# Side-chain choices in a minibinder for a Cellulomonas SRPBCC family protein

The starting design is a 63-residue minibinder that lays two helices and a short strand against its target, an SRPBCC family protein from Cellulomonas.

Target sequence: MATPAGPAVSISRTLPLDASDAWALLSDVRNHARWIPMTRIEVRGLPLAAGSKVIATSGPFATRGTPGLQDRMRLDRLEPPTAQAAGVAVFTKVGPLLLGTAEVRVAALGAGTSRATWVEDVHLAGPLPAALTRRVLAPVLAGMVRFALWRVAREVAATR

Starting binder: DEAIIELLEDLIDTNNEALDDMEGNDDDVTVNGEEIEDLETQKTILAGATLAYALITLAYLEN

Computed backbone of the complex, before any changes:
Amino acid sequence: MATPAGPAVSISRTLPLDASDAWALLSDVRNHARWIPMTRIEVRGLPLAAGSKVIATSGPFATRGTPGLQDRMRLDRLEPPTAQAAGVAVFTKVGPLLLGTAEVRVAALGAGTSRATWVEDVHLAGPLPAALTRRVLAPVLAGMVRFALWRVAREVAATR
Amino acid sequence: DEAIIELLEDLIDTNNEALDDMEGNDDDVTVNGEEIEDLETQKTILAGATLAYALITLAYLEN
């Protein structure tokens, strides 16, 4: 029997958008630059599909093109929501420092509303034990994701 | 240097606004396999992320 090993971070929030609109907003990883501070996002392989490569660069002037911490990812799944299943986008982090996965899900809740879930399961490359770095990073990433989802909700409220 | 100070101040101001707005929302938060239902703990997590960004920014400047 499989022992469930939940992700290190999972944060869900209700949005006043139907699932299709929330999916269009959240599944386009280029939009994430508006919600994650001090970060620019570059994509190779447009239109976005499984196999697209994503580099998020974070640093004080990263939005102006300066070097920073790179979070390199490969988009592995990009599956829009249906009446029976949440939409899901899965990214695998491939380094150089951050390894693991990130996931965004969008589930319909009813006319005009949806539930967005953002998952981060990340550890550091290098000599420190992966399990330790995963545990330490989780609260930090949870705060970042919570902040990002707050910005999403605020953006949605402003455009209604 | 002045631009970085402004950036950090904007980050802190935005974090304080987010903390003020957390009352009354219904987010589900799970960290390291545990659901975090206590609002004060959720606020601490958000403040910690802001501090981590500030520290990373300051370390970047010193290199």

The binder's first helix runs from target Pro60 and Phe61 to target Phe147 and Trp150. Its strand pairs with target Ser10 and Ser12, and its second helix crosses the target helix at Ala142 and Gly143.

Every structure and outcome here is a computer prediction, with nothing measured in a lab. Each variant is compared with the template, the best design so far, and all substitutions are in the binder.

## Gly33Ile/Leu46Asn

Problem: Loop residue Gly33 grazes target Pro7, and second-helix Leu46 rests on target Phe147. What do isoleucine and asparagine do here?

Solution: The variant ranks lower and is dropped. Its pose is too uncertain for contacts to explain why, and either substitution could be responsible.

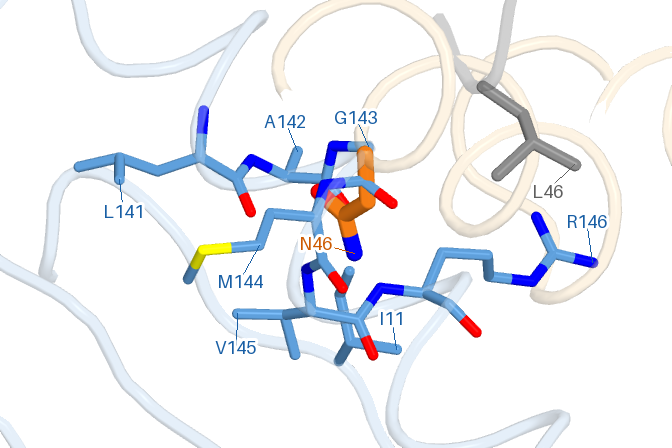
Leu46Asn, overlaid on the template's pose near target Ala142, Gly143 and Arg146, with the old side chain gray, the new one orange and target residues blue. These views use one predicted model apiece and draw its polar contacts as dashes; only those that persist from model to model count as bonds in the text.

## Ala49Gly

Problem: Second-helix Ala49 sits against target Gly143. What follows from removing its methyl group?

Solution: The substitution is predicted to strengthen binding and enters the template. Gly49 only brushes target Pro139, Val140 and Gly143, while binder Thr50 gains a hydrogen bond to that glycine's backbone. The helices can probably settle closer together.

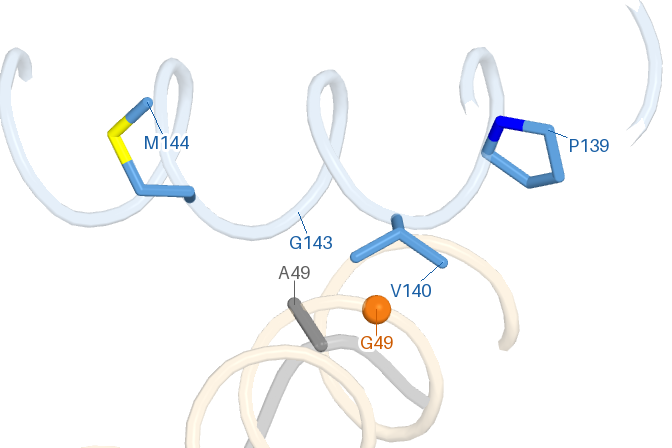
Ala49Gly opposite target Pro139, Val140 and Gly143.

## Ala18Met

Problem: First-helix Ala18 touches target Trp150. How does a long, flexible methionine compare?

Solution: It ranks about the same, so alanine stays. Met18 also reaches target Arg146 and Phe147, but binder Met22 loses contact with that arginine, perhaps cancelling the gain.

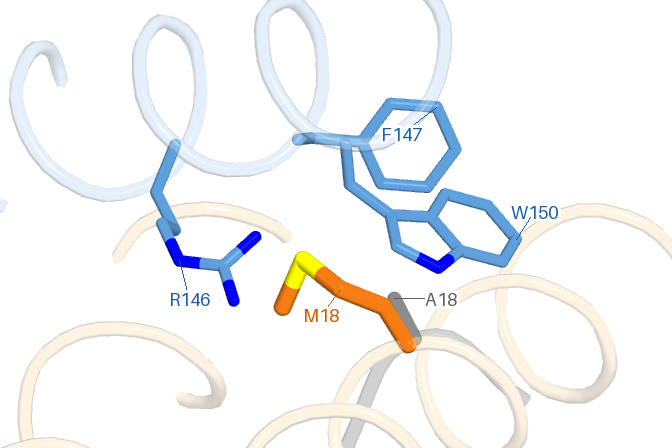
Ala18Met beside target Arg146, Phe147 and Trp150.

## Leu61Ile

Problem: Near the second helix's end, Leu61 meets target loop residues Gly59, Pro60 and Gly68. Does its isomer behave differently?

Solution: Predicted binding is essentially unchanged, and the template stands. Ile61 keeps target Pro60 and Gly68, suggesting that the lost contact matters little.

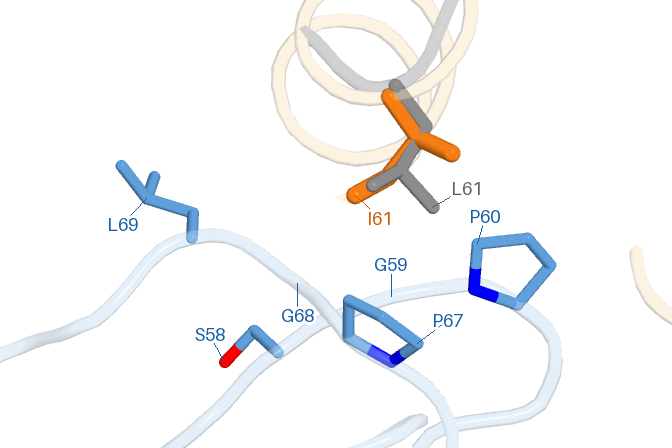
Leu61Ile near target Gly59, Pro60 and Gly68.

## Asn15Ile

Problem: First-helix Asn15 hardly reaches target Phe147. What happens with a hydrophobic side chain?

Solution: The variant is predicted to bind far better and becomes the template. Ile15 lies against target Phe147, and binder Ala54 picks up target Met38. A hydrocarbon likely suits the aromatic ring better than a polar amide, which is costly to remove from water.

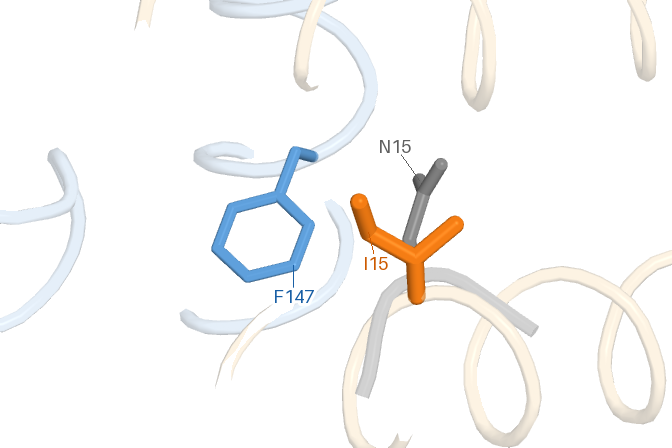
Asn15Ile next to target Phe147.

## Ala18Leu

Problem: With Ile15 now a helical turn away, Ala18 still touches target Trp150. How does leucine fare?

Solution: It is predicted to weaken binding sharply and is discarded. Leu18 adds contact with target Phe147, while binder Ala54 loses target Met38. Since methionine is tolerated in the earlier template, leucine's branching or crowding beside binder Ile15 may be the cause.

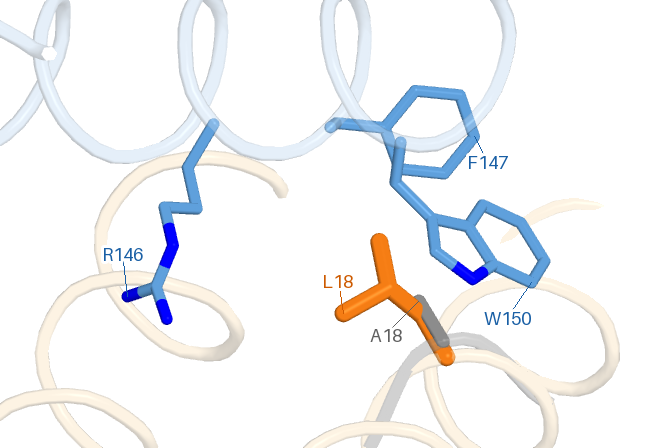
Ala18Leu beside target Phe147 and Trp150.

## Ala18Phe/Thr50Ile

Problem: Ala18 contacts target Trp150, while second-helix Thr50 touches target Phe147 and hydrogen-bonds to the backbone of target Gly143. What if both become larger and more hydrophobic?

Solution: The pair ranks lower and is not kept. Phe18 spans target Arg146, Phe147 and Trp150, but binder Leu11 and Ile15 lose target Phe147, and Ile50 cannot make threonine's hydrogen bond. Either loss could contribute.

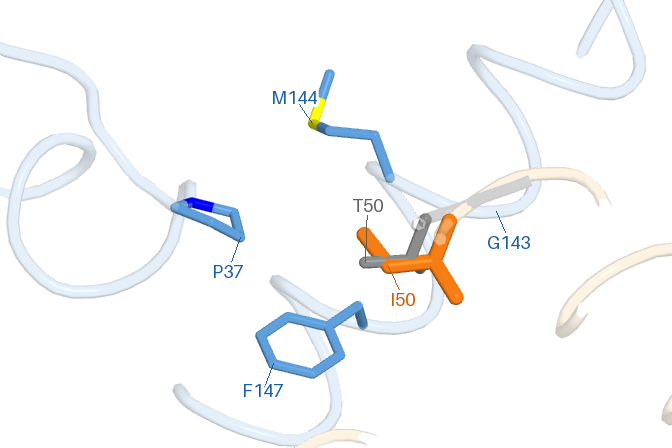
Thr50Ile near target Gly143, Met144 and Phe147.

## Thr14Glu

Problem: Binder Thr14, in the first helix, lies against target Phe147 and Trp150. What does a longer, acidic side chain do?

Solution: It is predicted to boost binding and is carried forward. Glu14 retains both aromatic partners and adds salt bridges to target Arg151 and Arg154. Its methylene groups apparently preserve the packing while its tip reaches the positive charges.

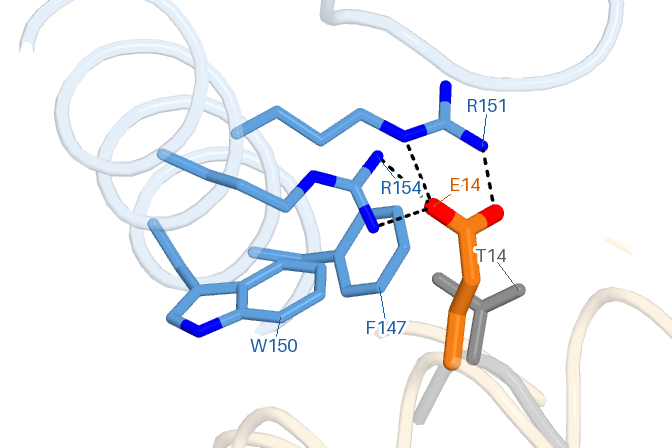
Thr14Glu among target Phe147, Trp150, Arg151 and Arg154.

## Glu17Tyr

Problem: First-helix Glu17 touches target Trp150 and forms a salt bridge with target Arg154. How does an aromatic ring compare?

Solution: The ranking hardly moves, and glutamate remains. Tyr17 keeps the tryptophan contact without the salt bridge, so that bridge may be dispensable or offset by ring packing.

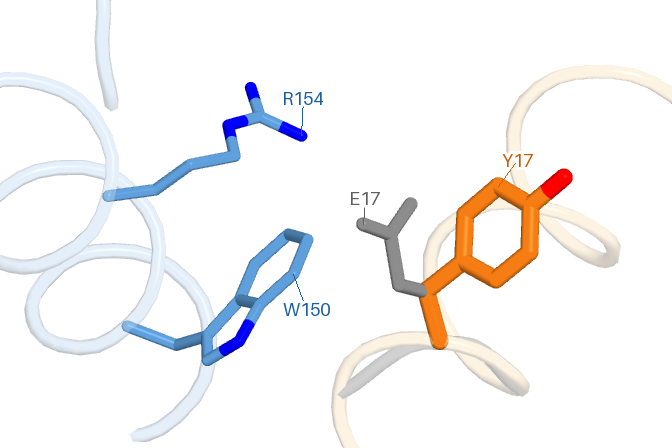
Glu17Tyr beside target Trp150 and Arg154.

## Ile15Glu/Ile45Leu

Problem: Ile15 leans on target Phe147, and second-helix Ile45 on target Ala142. What comes of glutamate and leucine in their places?

Solution: The variant ranks far lower, leaving the template unchanged. Glu15 scarcely reaches the ring, while Leu45 touches target Pro139 and Ala142. Lost hydrophobic packing at position 15 would fit the Asn15Ile result, though neither substitution is tested alone.

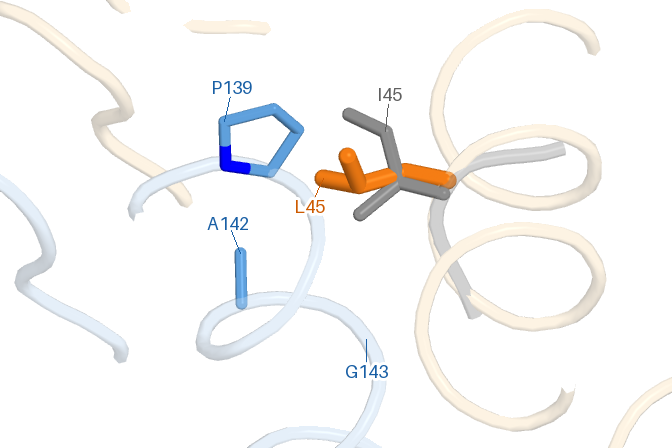
Ile45Leu opposite target Pro139 and Ala142.

## Ile45Lys

Problem: Ile45 covers target Ala142. What is the effect of lysine here?

Solution: It is predicted to destabilize the complex greatly, so isoleucine stays. Lys45 lies against target Arg146, where the positive charges probably repel. Binder Asp26 also loses its bonds to target Thr14 and Arg115.

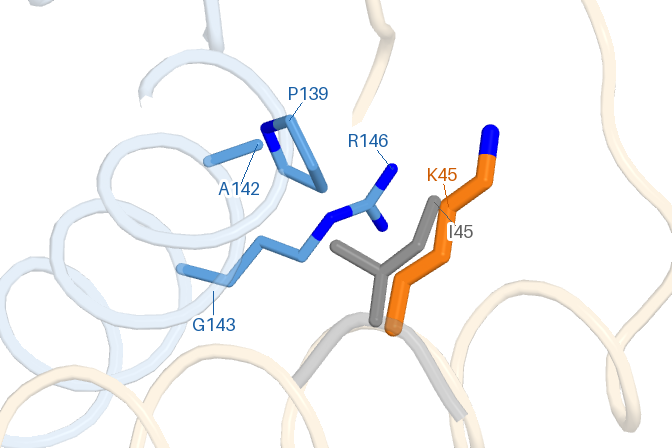
Ile45Lys near target Ala142 and Arg146.

## Asp28Glu

Problem: Strand residue Asp28 pairs its backbone with target Ser12 and its charge with target Arg115. Does an extra methylene matter?

Solution: Predicted binding stays level, and aspartate is retained. Glu28 preserves both interactions and adds packing against the arginine, suggesting that either acid serves.

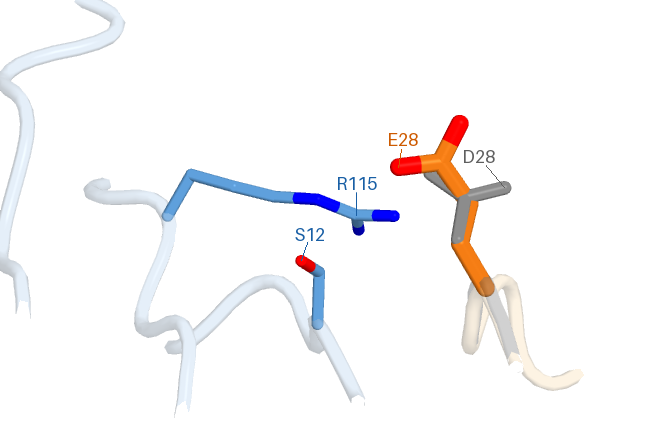
Asp28Glu beside target Ser12 and Arg115.

## Leu11Phe/Asn25Trp

Problem: First-helix Leu11 contacts target Pro37 and Phe147, while loop residue Asn25 skims target Arg13 and Arg146. What do aromatic replacements bring?

Solution: The pair ranks about the same and is not adopted. Phe11 keeps leucine's partners, and Trp25 lies against both arginines and target Trp150. Losses elsewhere, including binder Asp21's packing with target Trp150, may offset the additions.

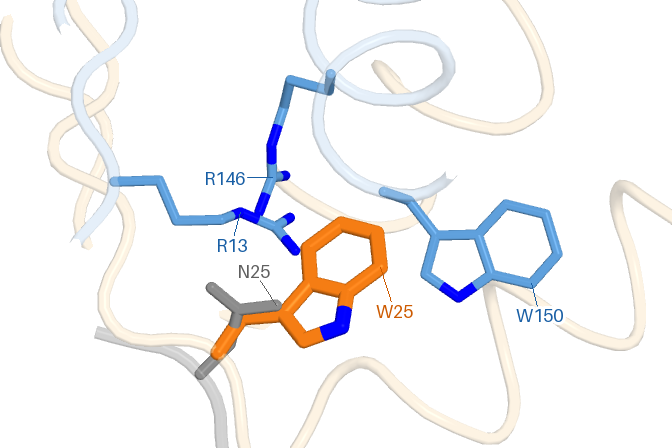
Asn25Trp among target Arg13, Arg146 and Trp150.

## Ala18Leu alongside Glu14

Problem: Ala18 still rests on target Trp150, but the template now carries Glu14. How does leucine fare in this setting?

Solution: Again the variant is predicted to bind far worse, and alanine stays. Leu18 touches target Phe147 and Trp150, while binder Asp21 and Ile45 lose packing with target Trp150 and Ala142, respectively. The branched side chain may unsettle the surrounding fit.

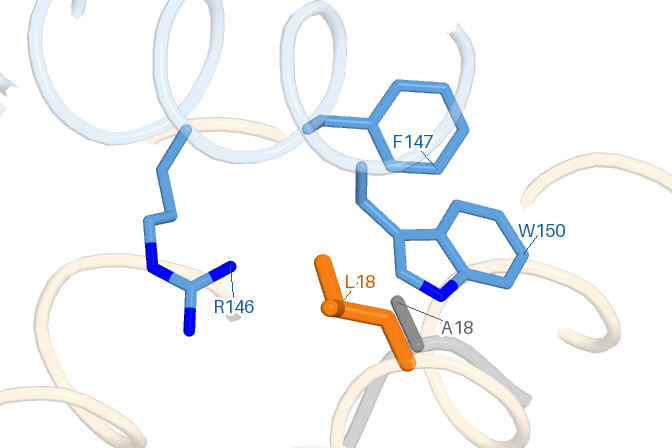
Ala18Leu near target Arg146, Phe147 and Trp150.

## Leu61Ala

Problem: In this template, Leu61 rests on target Pro60. What happens when it is shortened?

Solution: The substitution is predicted to stabilize the complex and joins the template. Ala61 still touches the proline, and binder Thr57 gains target Met38 and Gly59. Less bulk likely lets the helix end approach these loops.

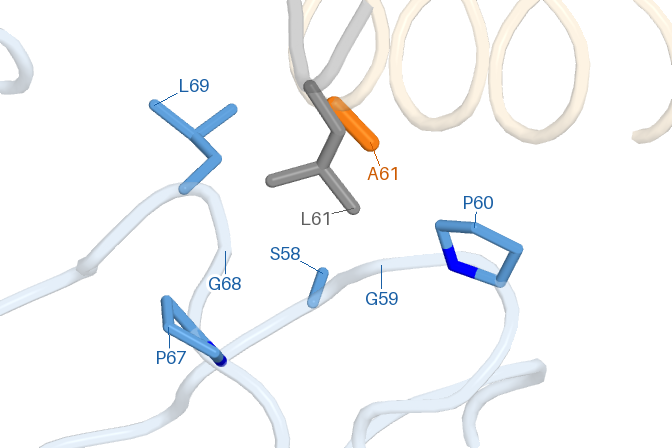
Leu61Ala near target Gly59, Pro60 and Gly68.

## Leu46Tyr

Problem: Leu46 now lies along target Arg146. What does tyrosine change?

Solution: It is predicted to diminish binding greatly and is set aside. Tyr46 adds target Phe147, but binder Gln42 loses a hydrogen bond to target Arg146, and binder Ile45 leaves target Ala142. The ring may be too large for the space between the helices.

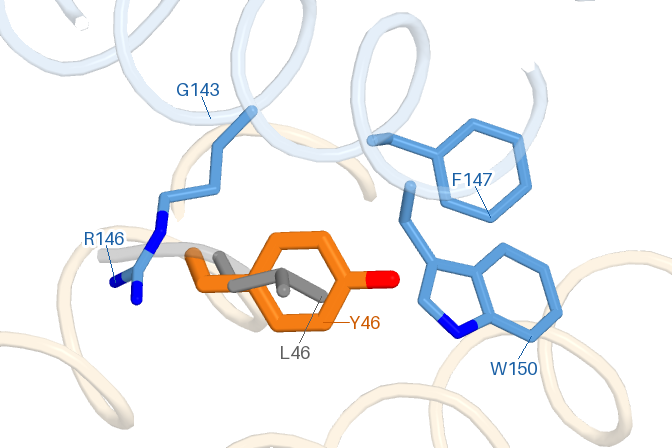
Leu46Tyr beside target Arg146 and Phe147.

## Asn25Glu/Leu58Ile

Problem: Asn25 makes only glancing contact with target Arg13 and Arg146, and second-helix Leu58 touches target Pro60. How do glutamate and isoleucine compare?

Solution: The variant ranks higher and becomes the template. Glu25 forms salt bridges with both arginines, and Ile58 contacts target Met38 as well as Pro60. Charge pairing and added packing may both help, but their shares cannot be separated.

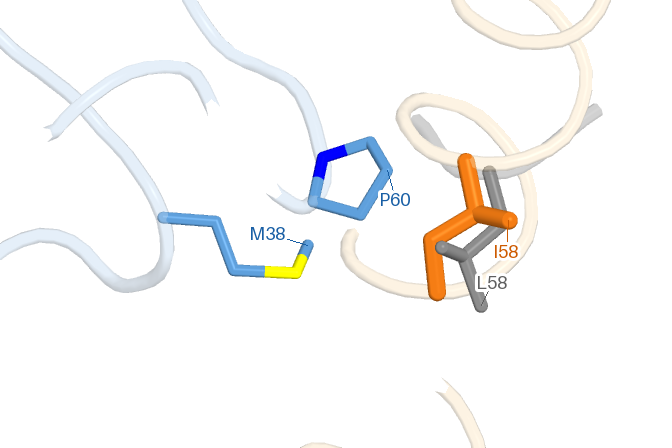
Leu58Ile beside target Met38 and Pro60.

## The resulting design

The best design carries Thr14Glu/Asn15Ile/Asn25Glu/Ala49Gly/Leu58Ile/Leu61Ala. It ranks far higher than the start, and its interface is confidently predicted.

Final binder: DEAIIELLEDLIDEINEALDDMEGEDDDVTVNGEEIEDLETQKTILAGGTLAYALITIAYAEN

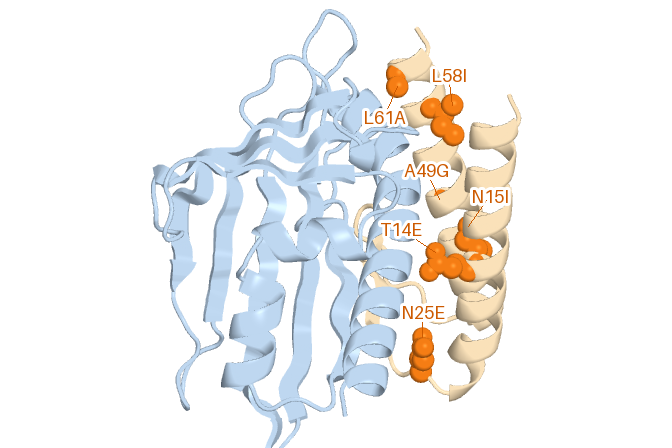
The whole final complex, with the target pale blue, the binder pale orange and side chains that differ from the start as orange spheres.

## What this target wants from a binder

The predictions favor hydrophobic packing bordered by acids. Binder Leu11 and especially Ile15 cover target Phe147. Binder Glu14 pairs with target Arg151 and Arg154, while acids at binder positions 25 to 28 meet target Arg13, Arg115 and Arg146, beside a strand held by backbone hydrogen bonds.

They also favor small residues at close approaches: binder Gly49 opposite target Gly143, and binder Ala61 beside target Pro60. Along the same helix, the best design keeps aliphatic Ile45 and Leu46 and hydrogen-bonding Thr50, with Tyr53, Thr57 and Ile58 against the target's loops.

In the binder, the predictions argue against leucine at 18, lysine at 45, tyrosine at 46 and probably polar residues at 15. A larger side chain that touches more of the target can still rank lower, so its effect on neighboring contacts deserves as much attention as its own.